The target was a TPR repeat-containing protein from Nitrososphaerota, and the sequence used may represent one domain of it. The binder was a 70-residue minibinder. All structures and binding outcomes were computed, and none was measured.

Target sequence: MSLQDFDALIDRMKLAFEYADNLGQYVEAAKVLYQMNDQLPDDLQLTFEELDDPEDAKSFVKKYYVELKSAIVSYRQKLMNF

Starting binder: MSDEEEDRAIAKIFTALFSTLVRLKKLKSASEDPEDRELIESAKSLVERAYDSVARYVERLLRRREEQQQ

Co-folded model of the target and the binder:
Amino acid sequence: MSLQDFDALIDRMKLAFEYADNLGQYVEAAKVLYQMNDQLPDDLQLTFEELDDPEDAKSFVKKYYVELKSAIVSYRQKLMNF
Amino acid sequence: MSDEEEDRAIAKIFTALFSTLVRLKKLKSASEDPEDRELIESAKSLVERAYDSVARYVERLLRRREEQQQ
Repeated sequence: MSLQDFDALIDRMKLAFEYADNLGQYVEAAKVLYQMNDQLPDDLQLTFEELDDPEDAKSFVKKYYVELKSAIVSYRQKLMNF
Repeated sequence: MSDEEEDRAIAKIFTALFSTLVRLKKLKSASEDPEDRELIESAKSLVERAYDSVARYVERLLRRREEQQQ
């Protein structure tokens, strides 16, 4: 995955987060977070909690969006320093 | 069934499928046998396809609701 692909995915996550006032959009945002995390190197990957109730999806997305953004920034800096 | 009840039921289906993907990833991480890992990855792919099919169903449902409002 290129640096441009990471930036595009971050923008998509921001739009989903800012626009999501309904349950389906937060569940879809959680799926995007899952797919993006799966593409990171193993040592940067987050271990997600299970999402058992769609009412928890908003809190889930808010928590892991911040953590995943931090992991992506770290990965980008490693690529630019090599 | 009201639209709100239907939407809630659909959201629970998406959540269950997503949670299954998380659990399959954890199971694969705990597995060392290459054949076991291949079977788990195959199960993940099937769940992802189910998720996509439900999403397409929802798109059609929303389109029909929009048409019925006219």

The site comprised a helical surface of the target, including V27, K31 and Y34, and an adjacent acidic loop containing E50, L51, D52 and D53, followed by P54. The binder's first helix lay across both parts, and its second helix reached target K31 and Y34. Each design made one substitution in the current lead, initially the starting binder, and was compared with it.

## Design 1: Y51T

Y51T, in the binder's second helix, weakened predicted binding. The tyrosine had packed against target K31, whereas the threonine variant could not be placed confidently. A short, branched side chain probably could not replace the ring's broad contact with the lysine's hydrocarbon stem.

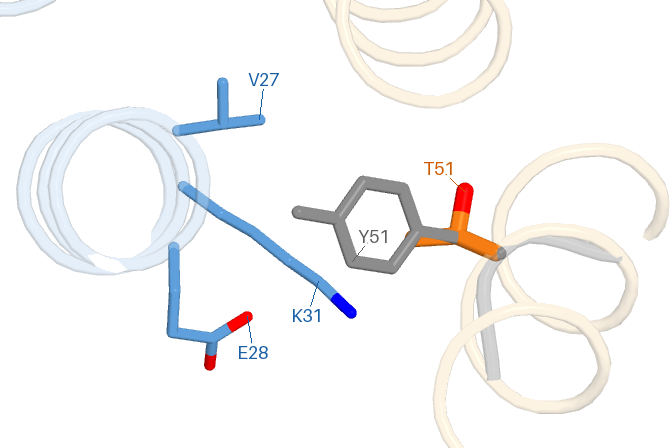
Y51T overlaid on the earlier pose near target V27, E28 and K31, with the old side chain gray, the new one orange and target residues blue. Throughout, dashed lines are the polar contacts of just the one model drawn; the text follows the consensus of the predictions, so the two can differ.

## Design 2: T15D

Predicted binding was weaker with T15D, in the first helix. The threonine had rested against target L51, D52, D53 and P54, and no reliable pose emerged with aspartate. A negative charge beside two target aspartates was likely unfavorable.

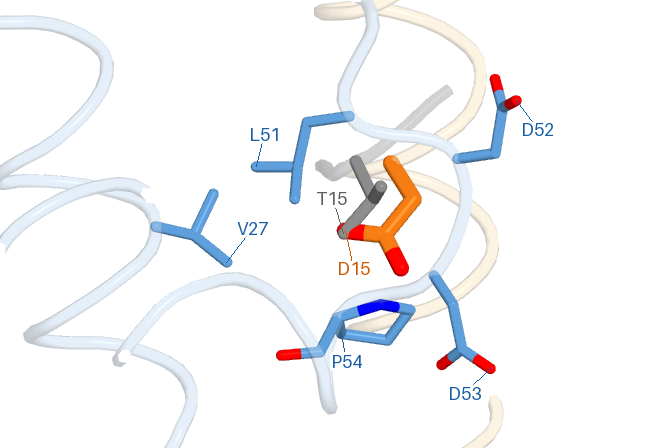
T15D overlaid on the earlier pose, with target V27 and L51 to P54.

## Design 3: T15F

T15F also gave weaker predicted binding, and its binding mode was uncertain. Phenylalanine carries no charge, so the result suggested that space was limited where the threonine met the target loop.

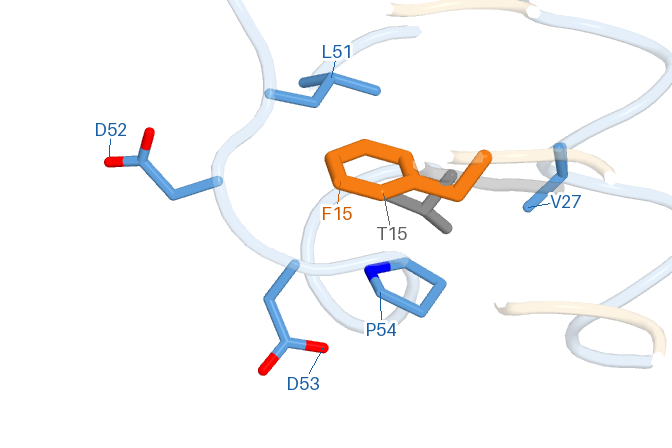
T15F beside target V27 and L51 to P54.

## Design 4: K44R

K44R, in the second helix, strengthened predicted binding and became the current lead. Arginine kept the lysine's hydrogen bond to target Y34. Elsewhere, binder L21 and E48 gained packing against target K31, and binder K26 formed a hydrogen bond to the backbone of target F48, while the L21 backbone lost its bond to Y34. The unchanged contact at position 44 did not explain the gain, which may have come from these surrounding adjustments.

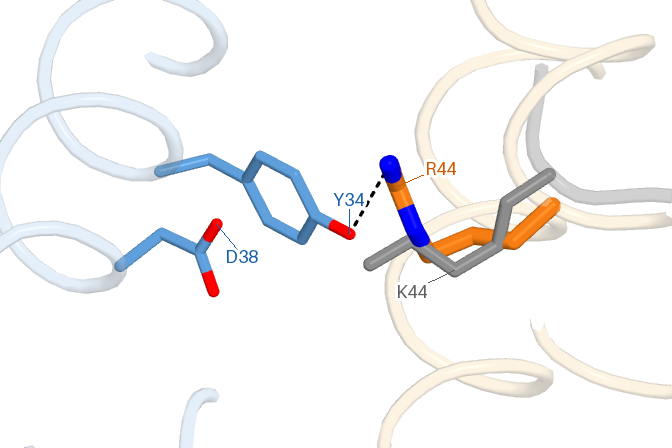
K44R with target Y34 and D38.

## Design 5: L21E

With L21E, in the first helix, predicted binding fell. The leucine had packed against target K31 and Y34. The glutamate instead formed a salt bridge with target R12 in a different pose, suggesting that a charged group suited the original, largely nonpolar contact poorly.

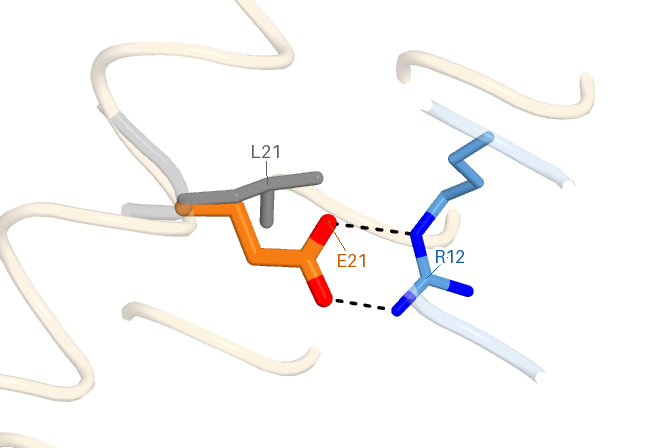
L21E near target R12, with the old binder overlaid on the new pose.

## Design 6: R23H

R23H led to weaker predicted binding. This first-helix arginine had packed against target E50 and formed a salt bridge with target D52, but histidine only grazed E50. Binder F18, S19 and L21 also lost contacts with target F60, D52 and Y34, respectively. Shorter and mostly neutral, histidine was probably a poor partner for the acidic loop.

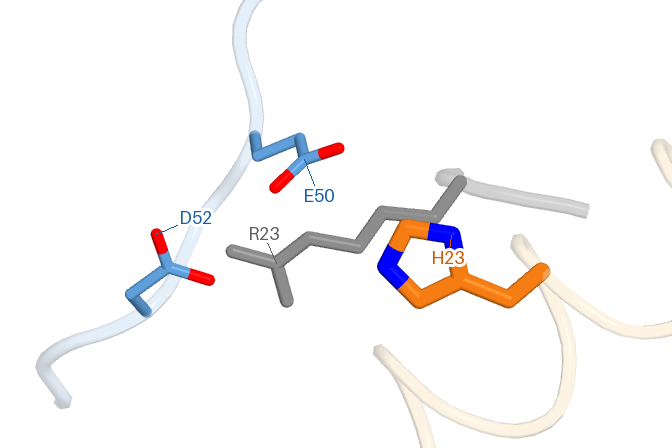
R23H with target E50 and D52.

## Design 7: E48S

E48S, in the second helix, left predicted binding about the same, and the current lead was kept. Serine gave up the glutamate's salt bridge and most of its packing with target K31, and binder Y51 lost a hydrogen bond to target E28. These losses may have been offset by a new salt bridge from binder R44 to target D38 and a restored bond from the binder L21 backbone to target Y34.

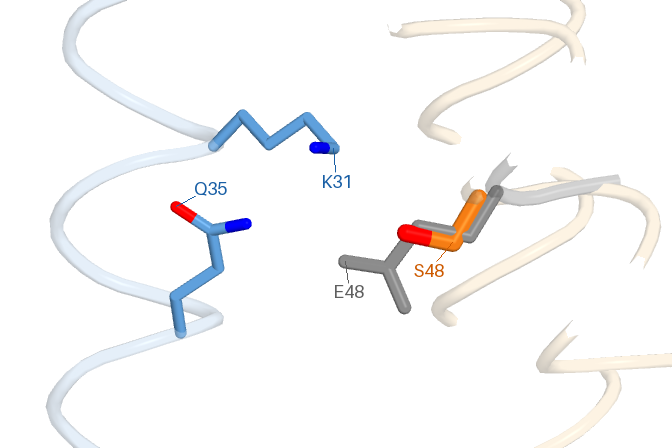
E48S with target K31 and Q35.

## Design 8: S19A

Predicted binding dropped sharply with S19A. The serine, in the first helix, had donated a hydrogen bond to target D52, and the alanine variant had no dependable pose. Because alanine lacks only the hydroxyl, that group appeared important for holding the loop.

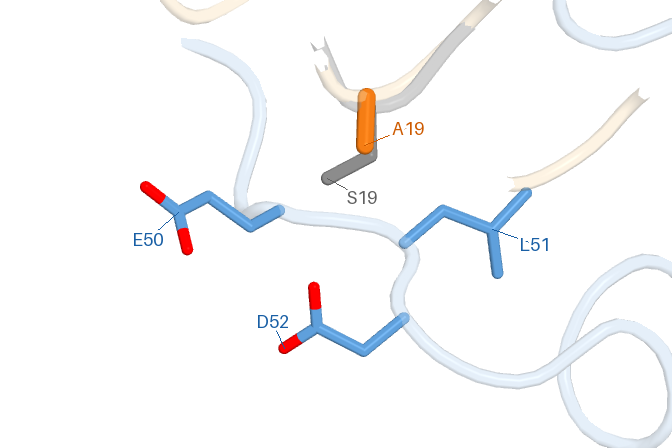
S19A with target E50, L51 and D52.

## Design 9: T15S

T15S produced stronger predicted binding and joined K44R in the current lead. Threonine had packed along target L51 to P54; serine kept the P54 contact and hydrogen-bonded to the L51 backbone. Binder S19 gained packing on target E50 and bonds to the backbone of target L51 and D52, although binder K26 lost its bond to target F48. Removing a methyl group plausibly let the helix settle closer to the loop, consistent with the weaker results for bulky phenylalanine and charged aspartate.

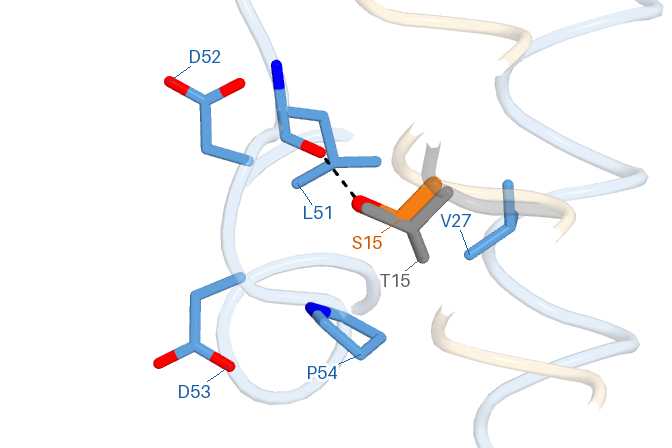
T15S with target V27 and L51 to P54.

## Design 10: Y51F

Y51F made predicted binding much stronger and was carried forward with K44R and T15S. In the preceding lead, the tyrosine had packed against target E28 and K31 and hydrogen-bonded to E28. Phenylalanine lost that bond but kept the packing and extended it to target V27. The gain came despite the loss of a salt bridge between binder R8 and target E55. Together with Y51T, this suggested that the site favored the ring itself, which may have fitted better near V27 without a hydroxyl.

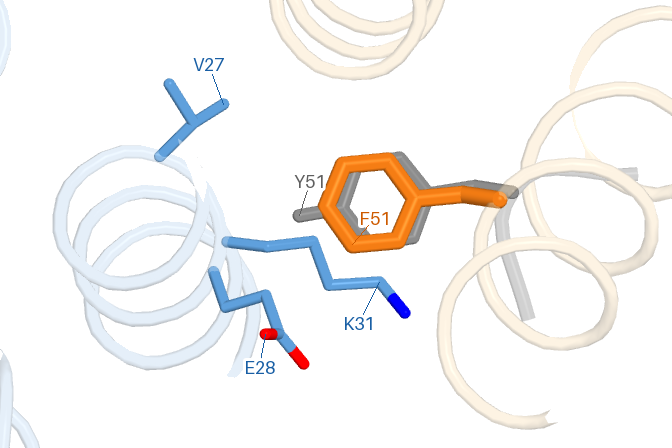
Y51F with target V27, E28 and K31.

## Design 11: A11V

A11V, in the first helix, greatly weakened predicted binding. Alanine had fitted against target L23 and P54, while the valine variant could not be positioned with confidence. The gap was probably too narrow for two more methyl groups.

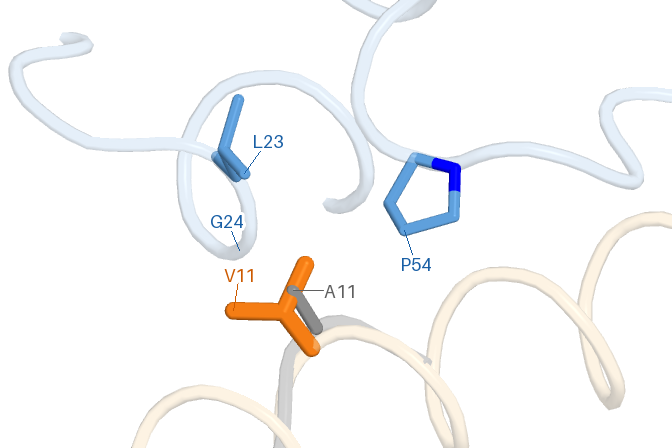
A11V overlaid on the earlier pose, with target L23, G24 and P54.

## Design 12: R23Y

Much weaker predicted binding followed R23Y. In the current lead, the arginine formed salt bridges with both target E50 and D52. The tyrosine variant adopted another pose, in which the ring only brushed target Q35. A neutral aromatic group apparently could not replace the charge pairing.

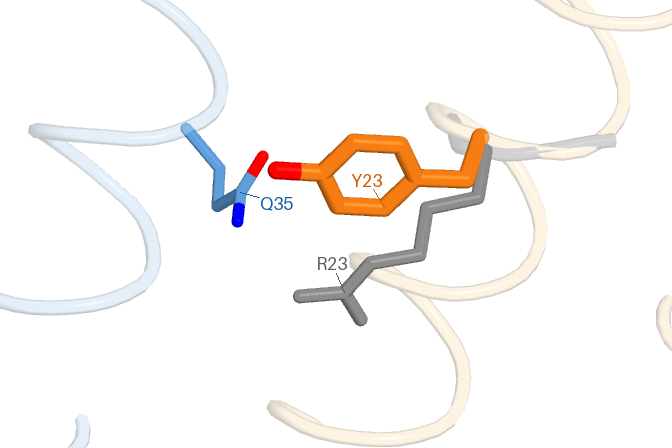
R23Y near target Q35, with the old binder overlaid on the new pose.

## Design 13: R23L

R23L likewise reduced predicted binding by a large margin. Leucine made no consistent target contact, and the binder shifted, separating its A11 from target P54 and its F14 from target V27 and E28. All three replacements of R23 thus pointed to a need for a long, positively charged side chain.

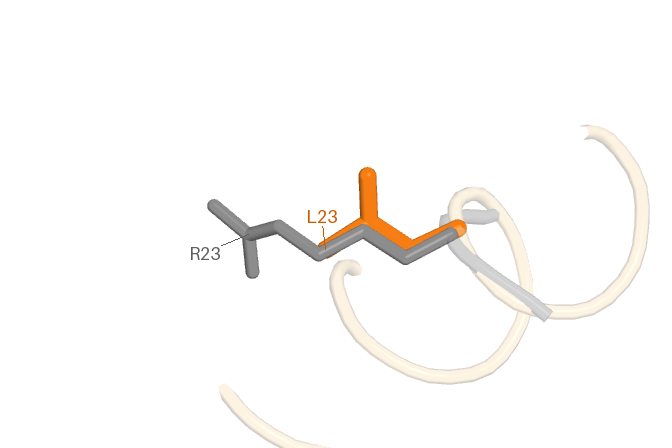
R23L with the old binder overlaid on the new pose and no target residue close enough to be drawn.

## Design 14: A11F

For A11F, predicted binding was far weaker. In place of the alanine's contacts with target L23 and P54, phenylalanine packed against target A16, Y19, A20, Q25, E28 and A29 in a different binding mode. As with valine, the original site seemed to lack room, and the new contacts did not compensate.

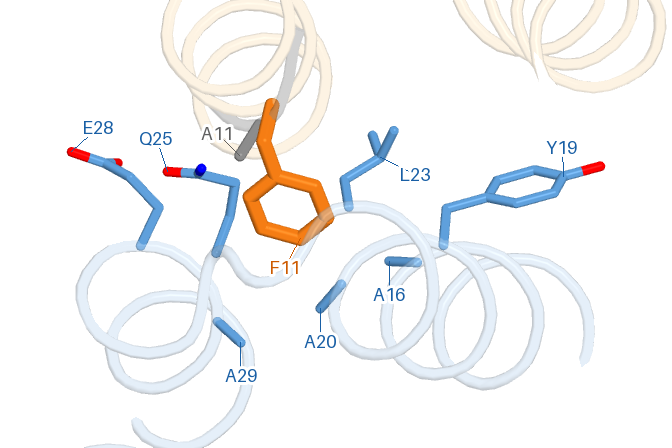
A11F near target A16, Y19, A20, L23, Q25, E28 and A29, with the old binder overlaid on the new pose.

## Design 15: L21F

L21F substantially weakened predicted binding. The leucine's packing against target K31 and Y34 gave way to an uncertain pose. Since phenylalanine is also nonpolar, side-chain shape probably mattered here as well as polarity.

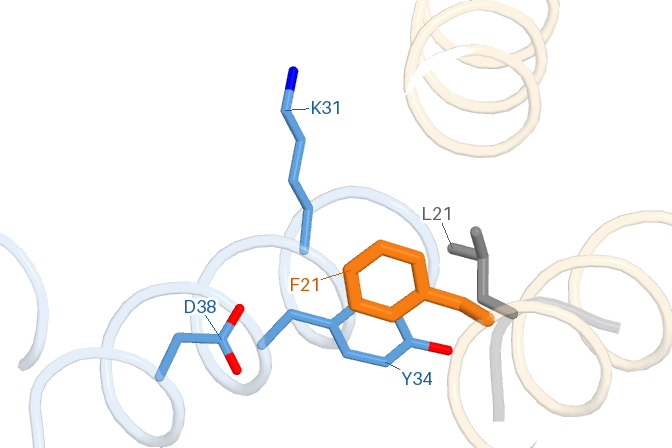
L21F with target K31, Y34 and D38.

## Design 16: S19E

Predicted binding was much weaker with S19E. The serine had packed on target E50 and hydrogen-bonded to the target's D52 side chain and L51 and D52 backbone. Glutamate instead lay against target Q35 in a rearranged complex. Like alanine, it lacked the hydroxyl donor, and its length and negative charge probably also conflicted with the loop.

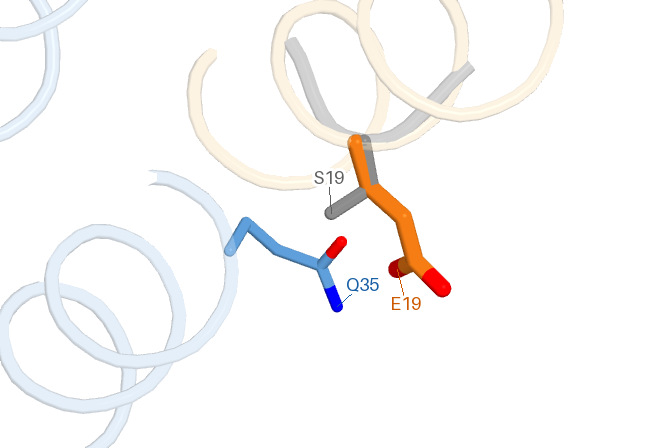
S19E near target Q35, with the old binder overlaid on the new pose.

## Design 17: L21H

L21H caused a large decline in predicted binding. No trustworthy pose replaced the one in which leucine met target K31 and Y34. Taken with the glutamate and phenylalanine results, this suggested that an aliphatic side chain fitted there better than a charge or a flat ring.

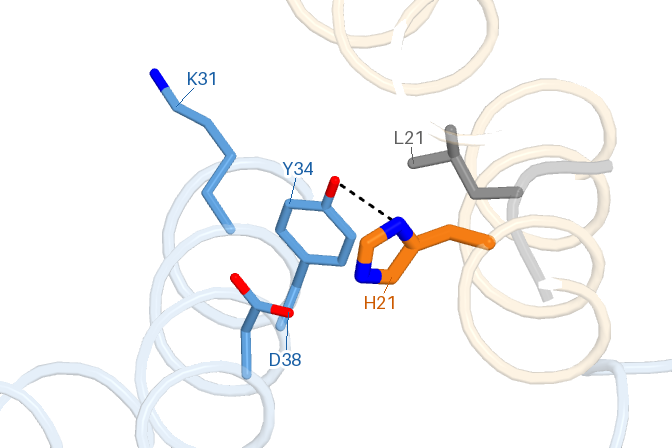
L21H with target K31, Y34 and D38.

## Resulting binder and site preferences

The best design overall was design 10, which carried K44R, T15S and Y51F. Its interface was modelled with confidence, and its predicted binding was much stronger than that of the starting binder.

Final binder: MSDEEEDRAIAKIFSALFSTLVRLKKLKSASEDPEDRELIESARSLVERAFDSVARYVERLLRRREEQQQ

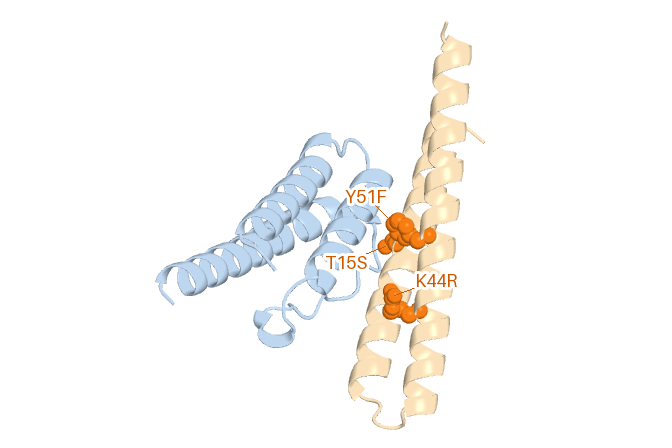
The whole final complex, with the target pale blue, the binder pale orange and the side chains that differ from the start shown as orange spheres.

Along the target's acidic loop, the predictions favored small hydroxyl side chains at binder positions 15 and 19, where serines bonded to the backbone of target L51 and D52. They also favored arginine at binder position 23, paired with target E50 and D52.

On the helical surface, they favored nonpolar side chains of matched size: binder A11 against target L23 and P54, binder L21 against target K31 and Y34, and binder F51 against target V27, E28 and K31. Arginine was preferred to lysine at binder position 44, while position 48 tolerated serine. Binder F14, F18 and V22 supplied further packing, with F18 reaching target A30, Y34, L51 and F60, but these positions were not varied.

The predictions argued against added bulk at binder positions 11 and 15, acidic side chains at 15, 19 and 21, and rings at 21. They also disfavored losing the hydroxyl at 19, the positive charge at 23 or the aromatic ring at 51.